# Design review of a minibinder against mouse artemin

The target is mouse artemin, a neurotrophic factor of the GDNF family.

Target sequence: AGTRSSRARTTDARGCRLRSQLVPVSALGLGHSSDELIRFRFCSGSCRRARSQHDLSLASLLGAGALRSPPGSRPISQPCCRPTRYEAVSFMDVNSTWRTVDHLSATACGCLG

Starting design: QPPALPSISQMAERVRRAMRLLAESDLSFEEKREIARQQVRQLRKRSSLSREEFREFLRGMAEQARQFGEEMEEIFREIEREQ

The two are predicted to dock like this:
Amino acid sequence: AGTRSSRARTTDARGCRLRSQLVPVSALGLGHSSDELIRFRFCSGSCRRARSQHDLSLASLLGAGALRSPPGSRPISQPCCRPTRYEAVSFMDVNSTWRTVDHLSATACGCLG
Amino acid sequence: QPPALPSISQMAERVRRAMRLLAESDLSFEEKREIARQQVRQLRKRSSLSREEFREFLRGMAEQARQFGEEMEEIFREIEREQ
Repeated sequence: AGTRSSRARTTDARGCRLRSQLVPVSALGLGHSSDELIRFRFCSGSCRRARSQHDLSLASLLGAGALRSPPGSRPISQPCCRPTRYEAVSFMDVNSTWRTVDHLSATACGCLG
Repeated sequence: QPPALPSISQMAERVRRAMRLLAESDLSFEEKREIARQQVRQLRKRSSLSREEFREFLRGMAEQARQFGEEMEEIFREIEREQ
């Protein structure tokens, strides 16, 4: 007798993954001076496996030369790898004051768009 | 009143935060060591402690580094000896 398997829904974030690096607070562009490092998490990776039919058809049309594109602009034919959740980050500035910046670091990634 | 320099308790929290970040990172031993040295140097610049007081502070931190693993303990023992 044939068997059928039910497949659990896979995640939509293949290729698009959460990365983590230690960065100086001074490099974050926040306007606060601090000597601390913090863990900065961000999303990177391909969302090619999350392409919709629209994305696939757009890519096909572009490859066939069937569309005119504006100069200096290329259509995007896949979703963007973006944070879907964030967390606040705290650090001590140079005046010994604790600072908290909401939504600074990512905690989850997804292919959006 | 002028801005307060960090208290010893605040300095210790800064160092423990650095230890945790480094212990949880994928960095090499040498990278962790250099970052730790840089963090200690920055803390020294903003400290009101004497040279001897700062060395004693670092000895205490090296003892606390054990909770973050042998690698972190080794790094902070080395930094203590460099003072």

All structures here are computed, and every effect on binding is estimated from those models rather than measured.

The 83-residue binder sits across two stretches of artemin, Asp35 to Arg39 and Ser90 to Trp98. Helix 1 supplies most of the contact. Its Gln10 and Arg14 lie against target Met92, with Arg14 also reaching target Glu36, and its Glu13 rests on target Trp98. Binder Arg17 forms a salt bridge with target Glu36, hydrogen bonds to the backbone of target Ser90 and leans on the same tryptophan. Further along, binder Leu21 meets target Leu22, Leu37 and Arg39, and binder Glu24 pairs with that arginine.

On helix 2, Gln39, Gln42 and Arg46 gather around target Asp35. In the binder's N-terminal loop, the Ala4 backbone hydrogen bonds to target Ser96. Each design is built on and compared with the reference, meaning the best design so far, initially this one.

## The helices around target Asp35 and Met92

Following Q42K, predicted affinity for the target decreases sharply. Binder Gln42 lies against target Asp35, so a lysine might seem a natural partner, yet the complex can no longer be modelled with confidence. Crowding of positive charge near binder Lys45 and Arg46 is one possible cause.

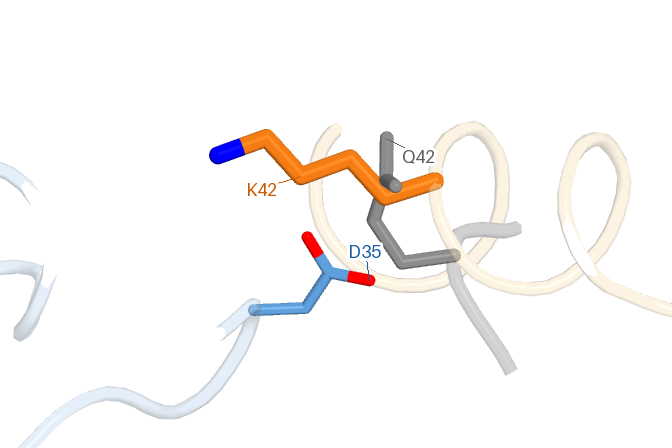
Q42K beside target Asp35, with the old side chain in gray, the new one in orange and the target in blue. Dashes in these pictures mark polar contacts in a single prediction; a bond that most other predictions lack is treated as absent in the text.

The status of Q10F/L21F/R46W is predicted affinity greatly diminished versus the reference. Aromatic rings replace the binder's glutamine on target Met92, its leucine against target Leu22 and Leu37, and its arginine paired with target Asp35. No reliable binding mode emerges. The rings may be too bulky, but none can be blamed individually.

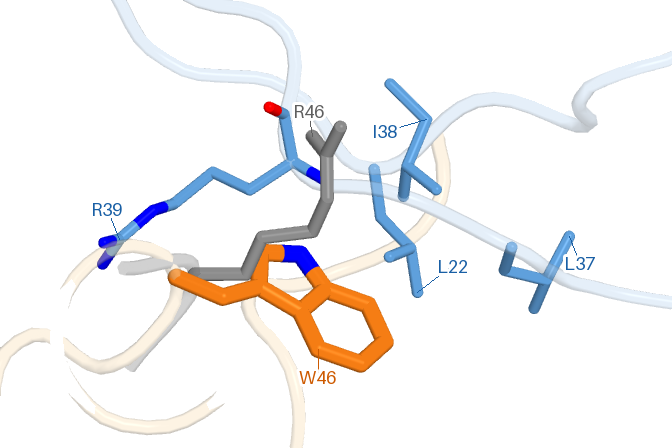
R46W, with the old binder laid onto the new pose and target Leu22, Leu37, Ile38 and Arg39 drawn.

## Helix 1 and the N-terminal loop

When P6M/R14F/R16K is applied, contact with the target should weaken greatly, and the binder's placement becomes uncertain. Of the replaced residues, only Arg14 makes substantial contact, with target Glu36 and Met92. That makes the phenylalanine the likeliest cause, though it is not tested alone.

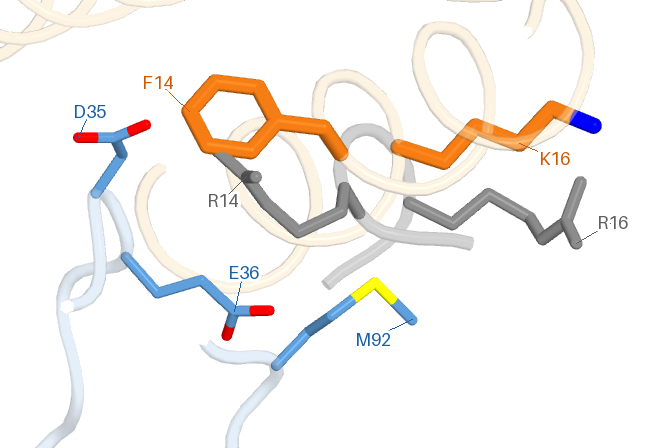
R14F and R16K with target Asp35, Glu36 and Met92.

Bearing P6L/R14M, the binder is predicted to bind with about unchanged strength. Its Met14 keeps the packing against target Glu36 and Met92, its Leu6 reaches target Met92 and Ser96, and the loop gains backbone hydrogen bonds to target Val94 and Ser96. Binder Arg46 loses its salt bridge to target Asp35, perhaps offsetting these gains. Neither mutation is kept.

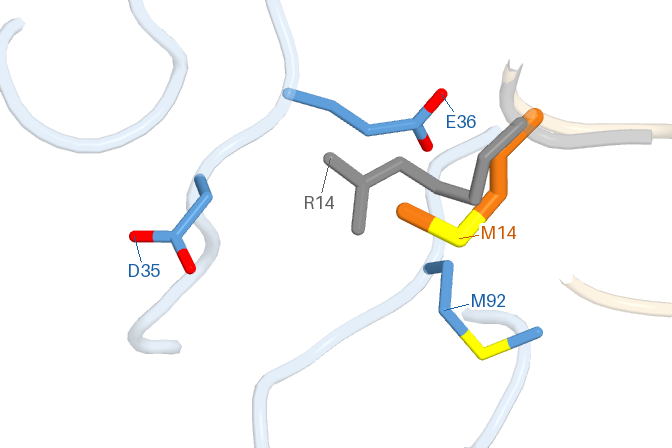
R14M with target Asp35, Glu36 and Met92.

R14H leaves the binder's modelled hold on the target far looser, with no dependable pose. This time position 14 alone is responsible. A short, rigid ring probably cannot follow the arginine's path across target Glu36 and Met92, as flexible methionine can.

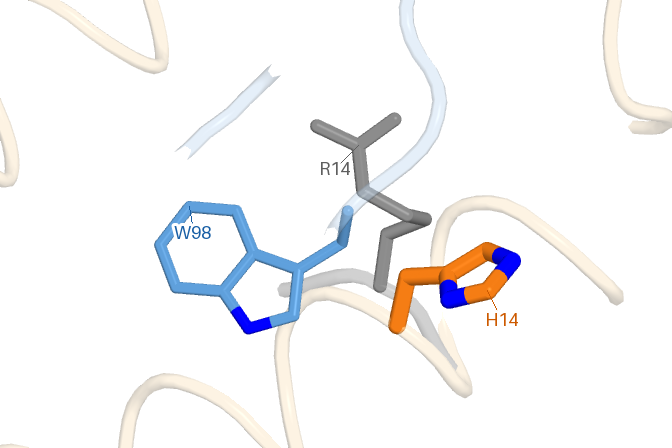
R14H, with the old binder superimposed on the new pose and target Trp98 drawn.

## Along target Asp35 to Leu37

Following Q10E/R17E/Q39F, computed affinity falls steeply, and the models settle on no trustworthy arrangement. R17E puts a negative charge where the binder had a salt bridge to target Glu36, and Q10E adds another nearby. Q39F removes the amide that bonds to the backbone of target Asp35. Repulsion and lost hydrogen bonds are both plausible causes.

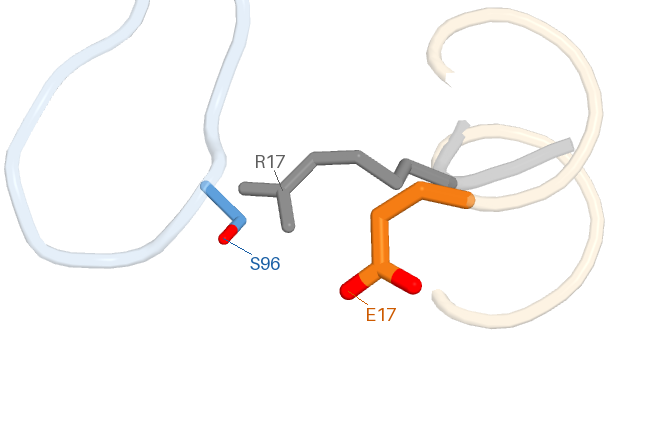
R17E, with the old binder laid onto the new pose and target Ser96 drawn.

For I35Y, predicted affinity is much diminished versus the reference. Binder Ile35 only grazes target Leu37, so lost contact does not explain why the pose becomes uncertain. There may simply be no room for a tyrosine.

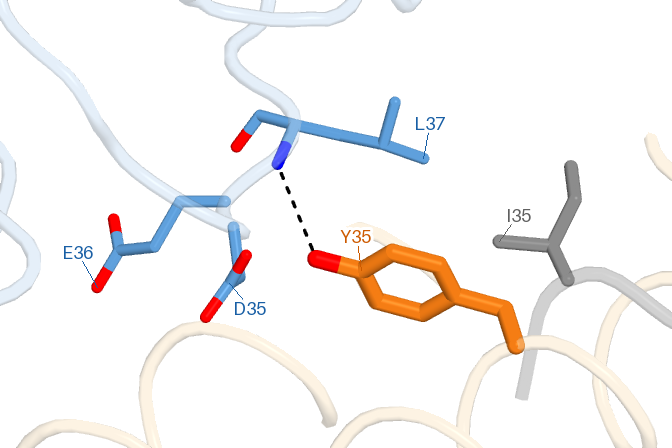
I35Y with target Asp35, Glu36 and Leu37.

With L5P/R14M/M61Q applied, contact with the target should weaken. Binder Met14 again covers target Glu36 and Met92, binder position 5 still only brushes target Ser96, and position 61 on helix 3 stays out of contact. Binder Leu21 loses its backbone hydrogen bond to target Arg39, while new packing appears on target Leu37, Ile38 and Asn95. These mixed changes do not clearly explain the decline, and the starting design remains the reference.

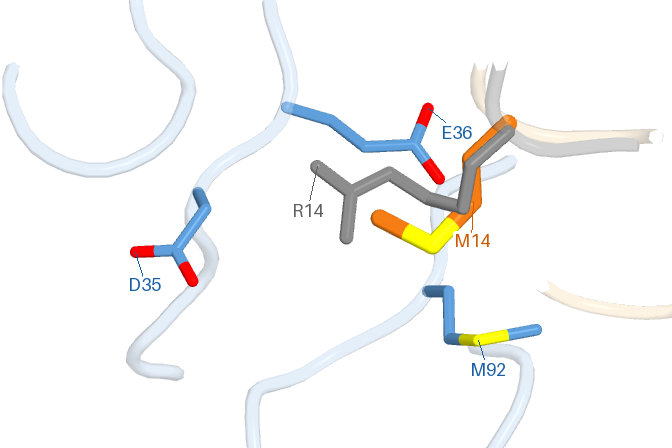
R14M beside target Asp35, Glu36 and Met92.

## The rim near target Leu22

Bearing Q1N/S25A/E70P, the binder is expected to bind slightly more strongly. Its positions 1 and 70 make no lasting contact, and its Ala25 skims target Leu22, where the serine skimmed target Arg39 too. Binder Leu21 now also reaches target Ile38, suggesting a small settling that cannot be assigned to one mutation. All three enter the reference.

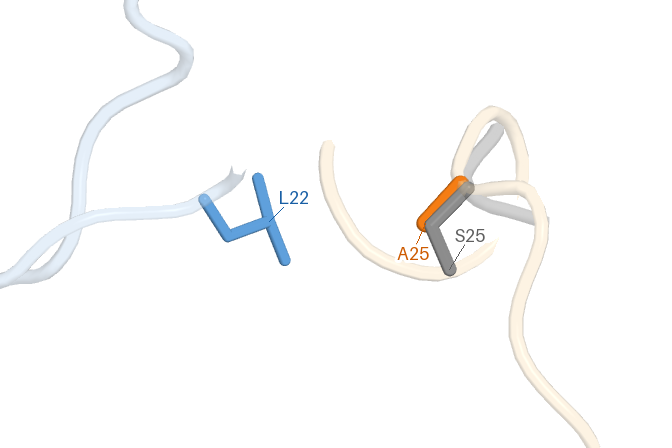
S25A beside target Leu22.

## Over target Glu36 and Met92

R14L leaves the predicted hold on the target far tighter and is carried forward. In the current reference, binder Arg14 packs against target Glu36 and Met92 and also forms a salt bridge with the glutamate. Leucine gives up that bridge but keeps the packing. Meanwhile, binder Arg46 leaves target Asp35 and hydrogen bonds to target Ser96 and the backbone of target Val94.

A likely reading is that this site favors a compact nonpolar group against the target's methionine. Leucine avoids the cost of partly burying a charge, is less flexible than a methionine of its own, and may fit where flat rings do not.

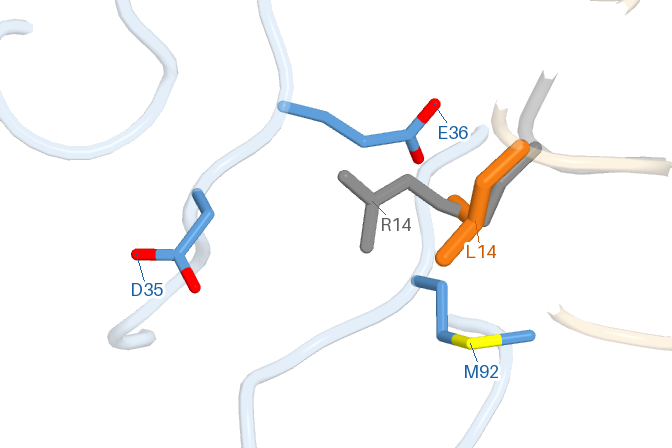
R14L with target Asp35, Glu36 and Met92.

## Helix 2 beside target Asp35

Following P6L/R33L/Q42P, predicted affinity is roughly maintained. Binder Pro42 still rests on target Asp35, while the binder's Leu6 makes only glancing contact and its Leu33 none that lasts. Binder Arg46 regains its salt bridge, and binder Ala4 trades its hydrogen bond with target Ser96 for one with target Val94. The binder also loses a Gln10 bond to target Ser96 and Ala25 packing on target Leu22. The changes seem to cancel, and the reference stands.

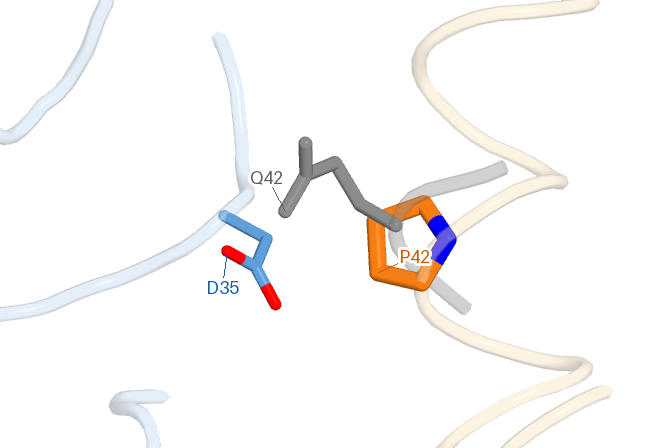
Q42P beside target Asp35.

For Q42A/K45R, computed affinity is slightly improved over the reference, and both mutations are kept. Binder Ala42 retains the contact with target Asp35, and binder position 45 has no steady contact before or after. The contacts do not explain the gain. Alanine may stabilize the helix, but its effect is not separated from that of K45R.

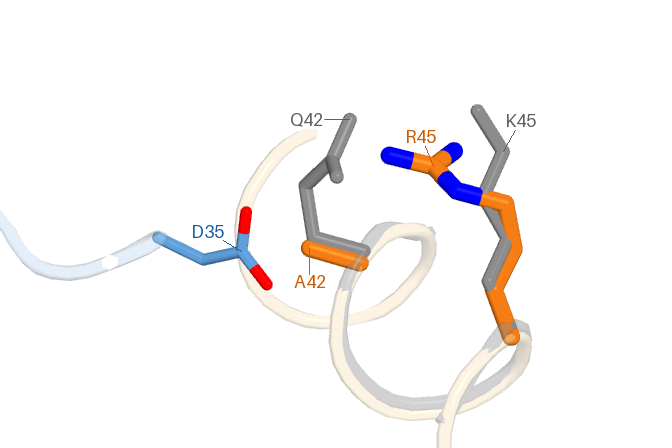
Q42A and K45R with target Asp35.

## Contacts with the target backbone

When Q10E/Q39M is applied, contact with the target should weaken severely, and no credible pose remains. Binder Met39 cannot reproduce the glutamine's hydrogen bond to the backbone of target Asp35, and binder Glu10 brings a charge to a position beside target Met92. Either could be responsible. Changing this pair is thus costly even with binder Arg17 intact.

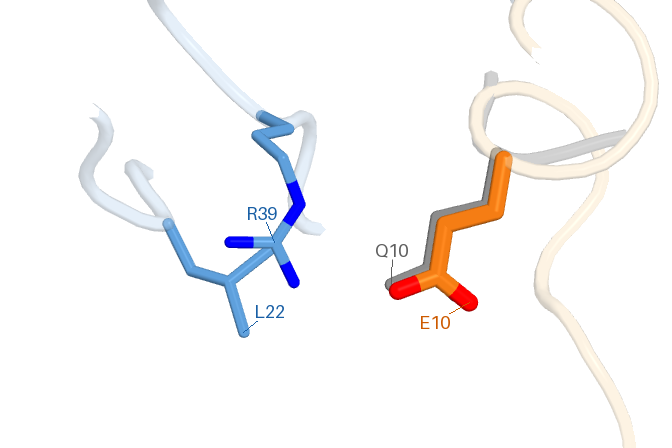
Q10E, with the old binder superimposed on the new pose and target Leu22 and Arg39 drawn.

Bearing P6S/R17W/A25V, the binder is predicted to bind far less strongly and cannot be placed reliably. Its Pro6 and Ala25 are peripheral, whereas its Arg17 links target Glu36, Ser90 and Trp98. Losing that network is the most plausible cause, though the other mutations may contribute.

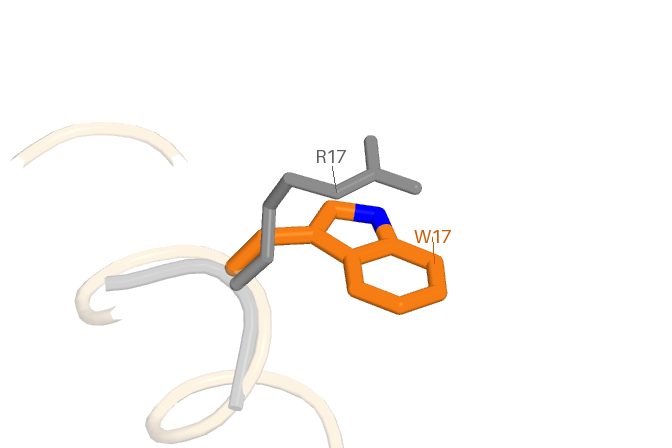
R17W, with the old binder laid onto the new pose and no target residue near enough to draw.

## The whole interface

The best design carries Q1N/R14L/S25A/Q42A/K45R/E70P. Its complex is modelled with confidence, and its predicted binding is far better than at the start, with R14L the largest step.

Final design: NPPALPSISQMAELVRRAMRLLAEADLSFEEKREIARQQVRALRRRSSLSREEFREFLRGMAEQARQFGPEMEEIFREIEREQ

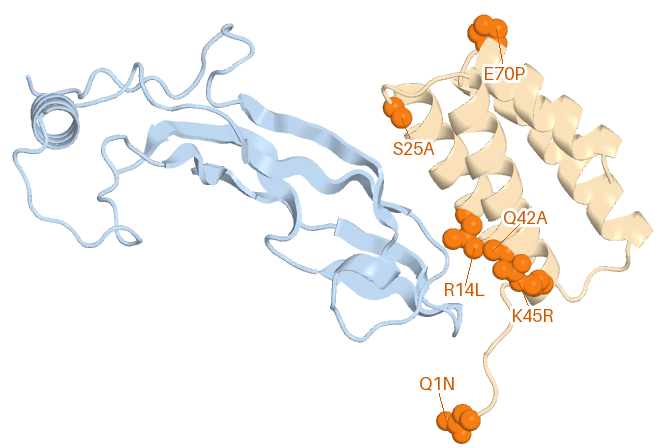
The final complex, with artemin in pale blue, the binder in pale orange and side chains that differ from the start as orange spheres.

The predictions favor aliphatic packing flanked by well-placed polar groups. The clearest preference is leucine at binder position 14, over target Glu36 and Met92. The favored design also keeps Leu21 on the target patch of Leu22, Leu37 and Ile38, Arg17 paired with target Glu36, Gln10 against target Met92, and Gln39 and Arg46 bonded to the target backbone. Evidence for these five binder residues comes only from combined mutations. Binder Ala4, Glu13 and Glu24 retain their contacts with target Ser96, Trp98 and Arg39 respectively, but are never varied.

Beside target Asp35, a small neutral residue suffices at binder position 42, and a salt bridge to that aspartate appears dispensable. The predictions disfavor lysine at binder position 42, histidine at 14 and tyrosine at 35. With less certainty, they also argue against aromatic replacements at the other contact positions tried, and against acidic residues at binder positions 10 and 17.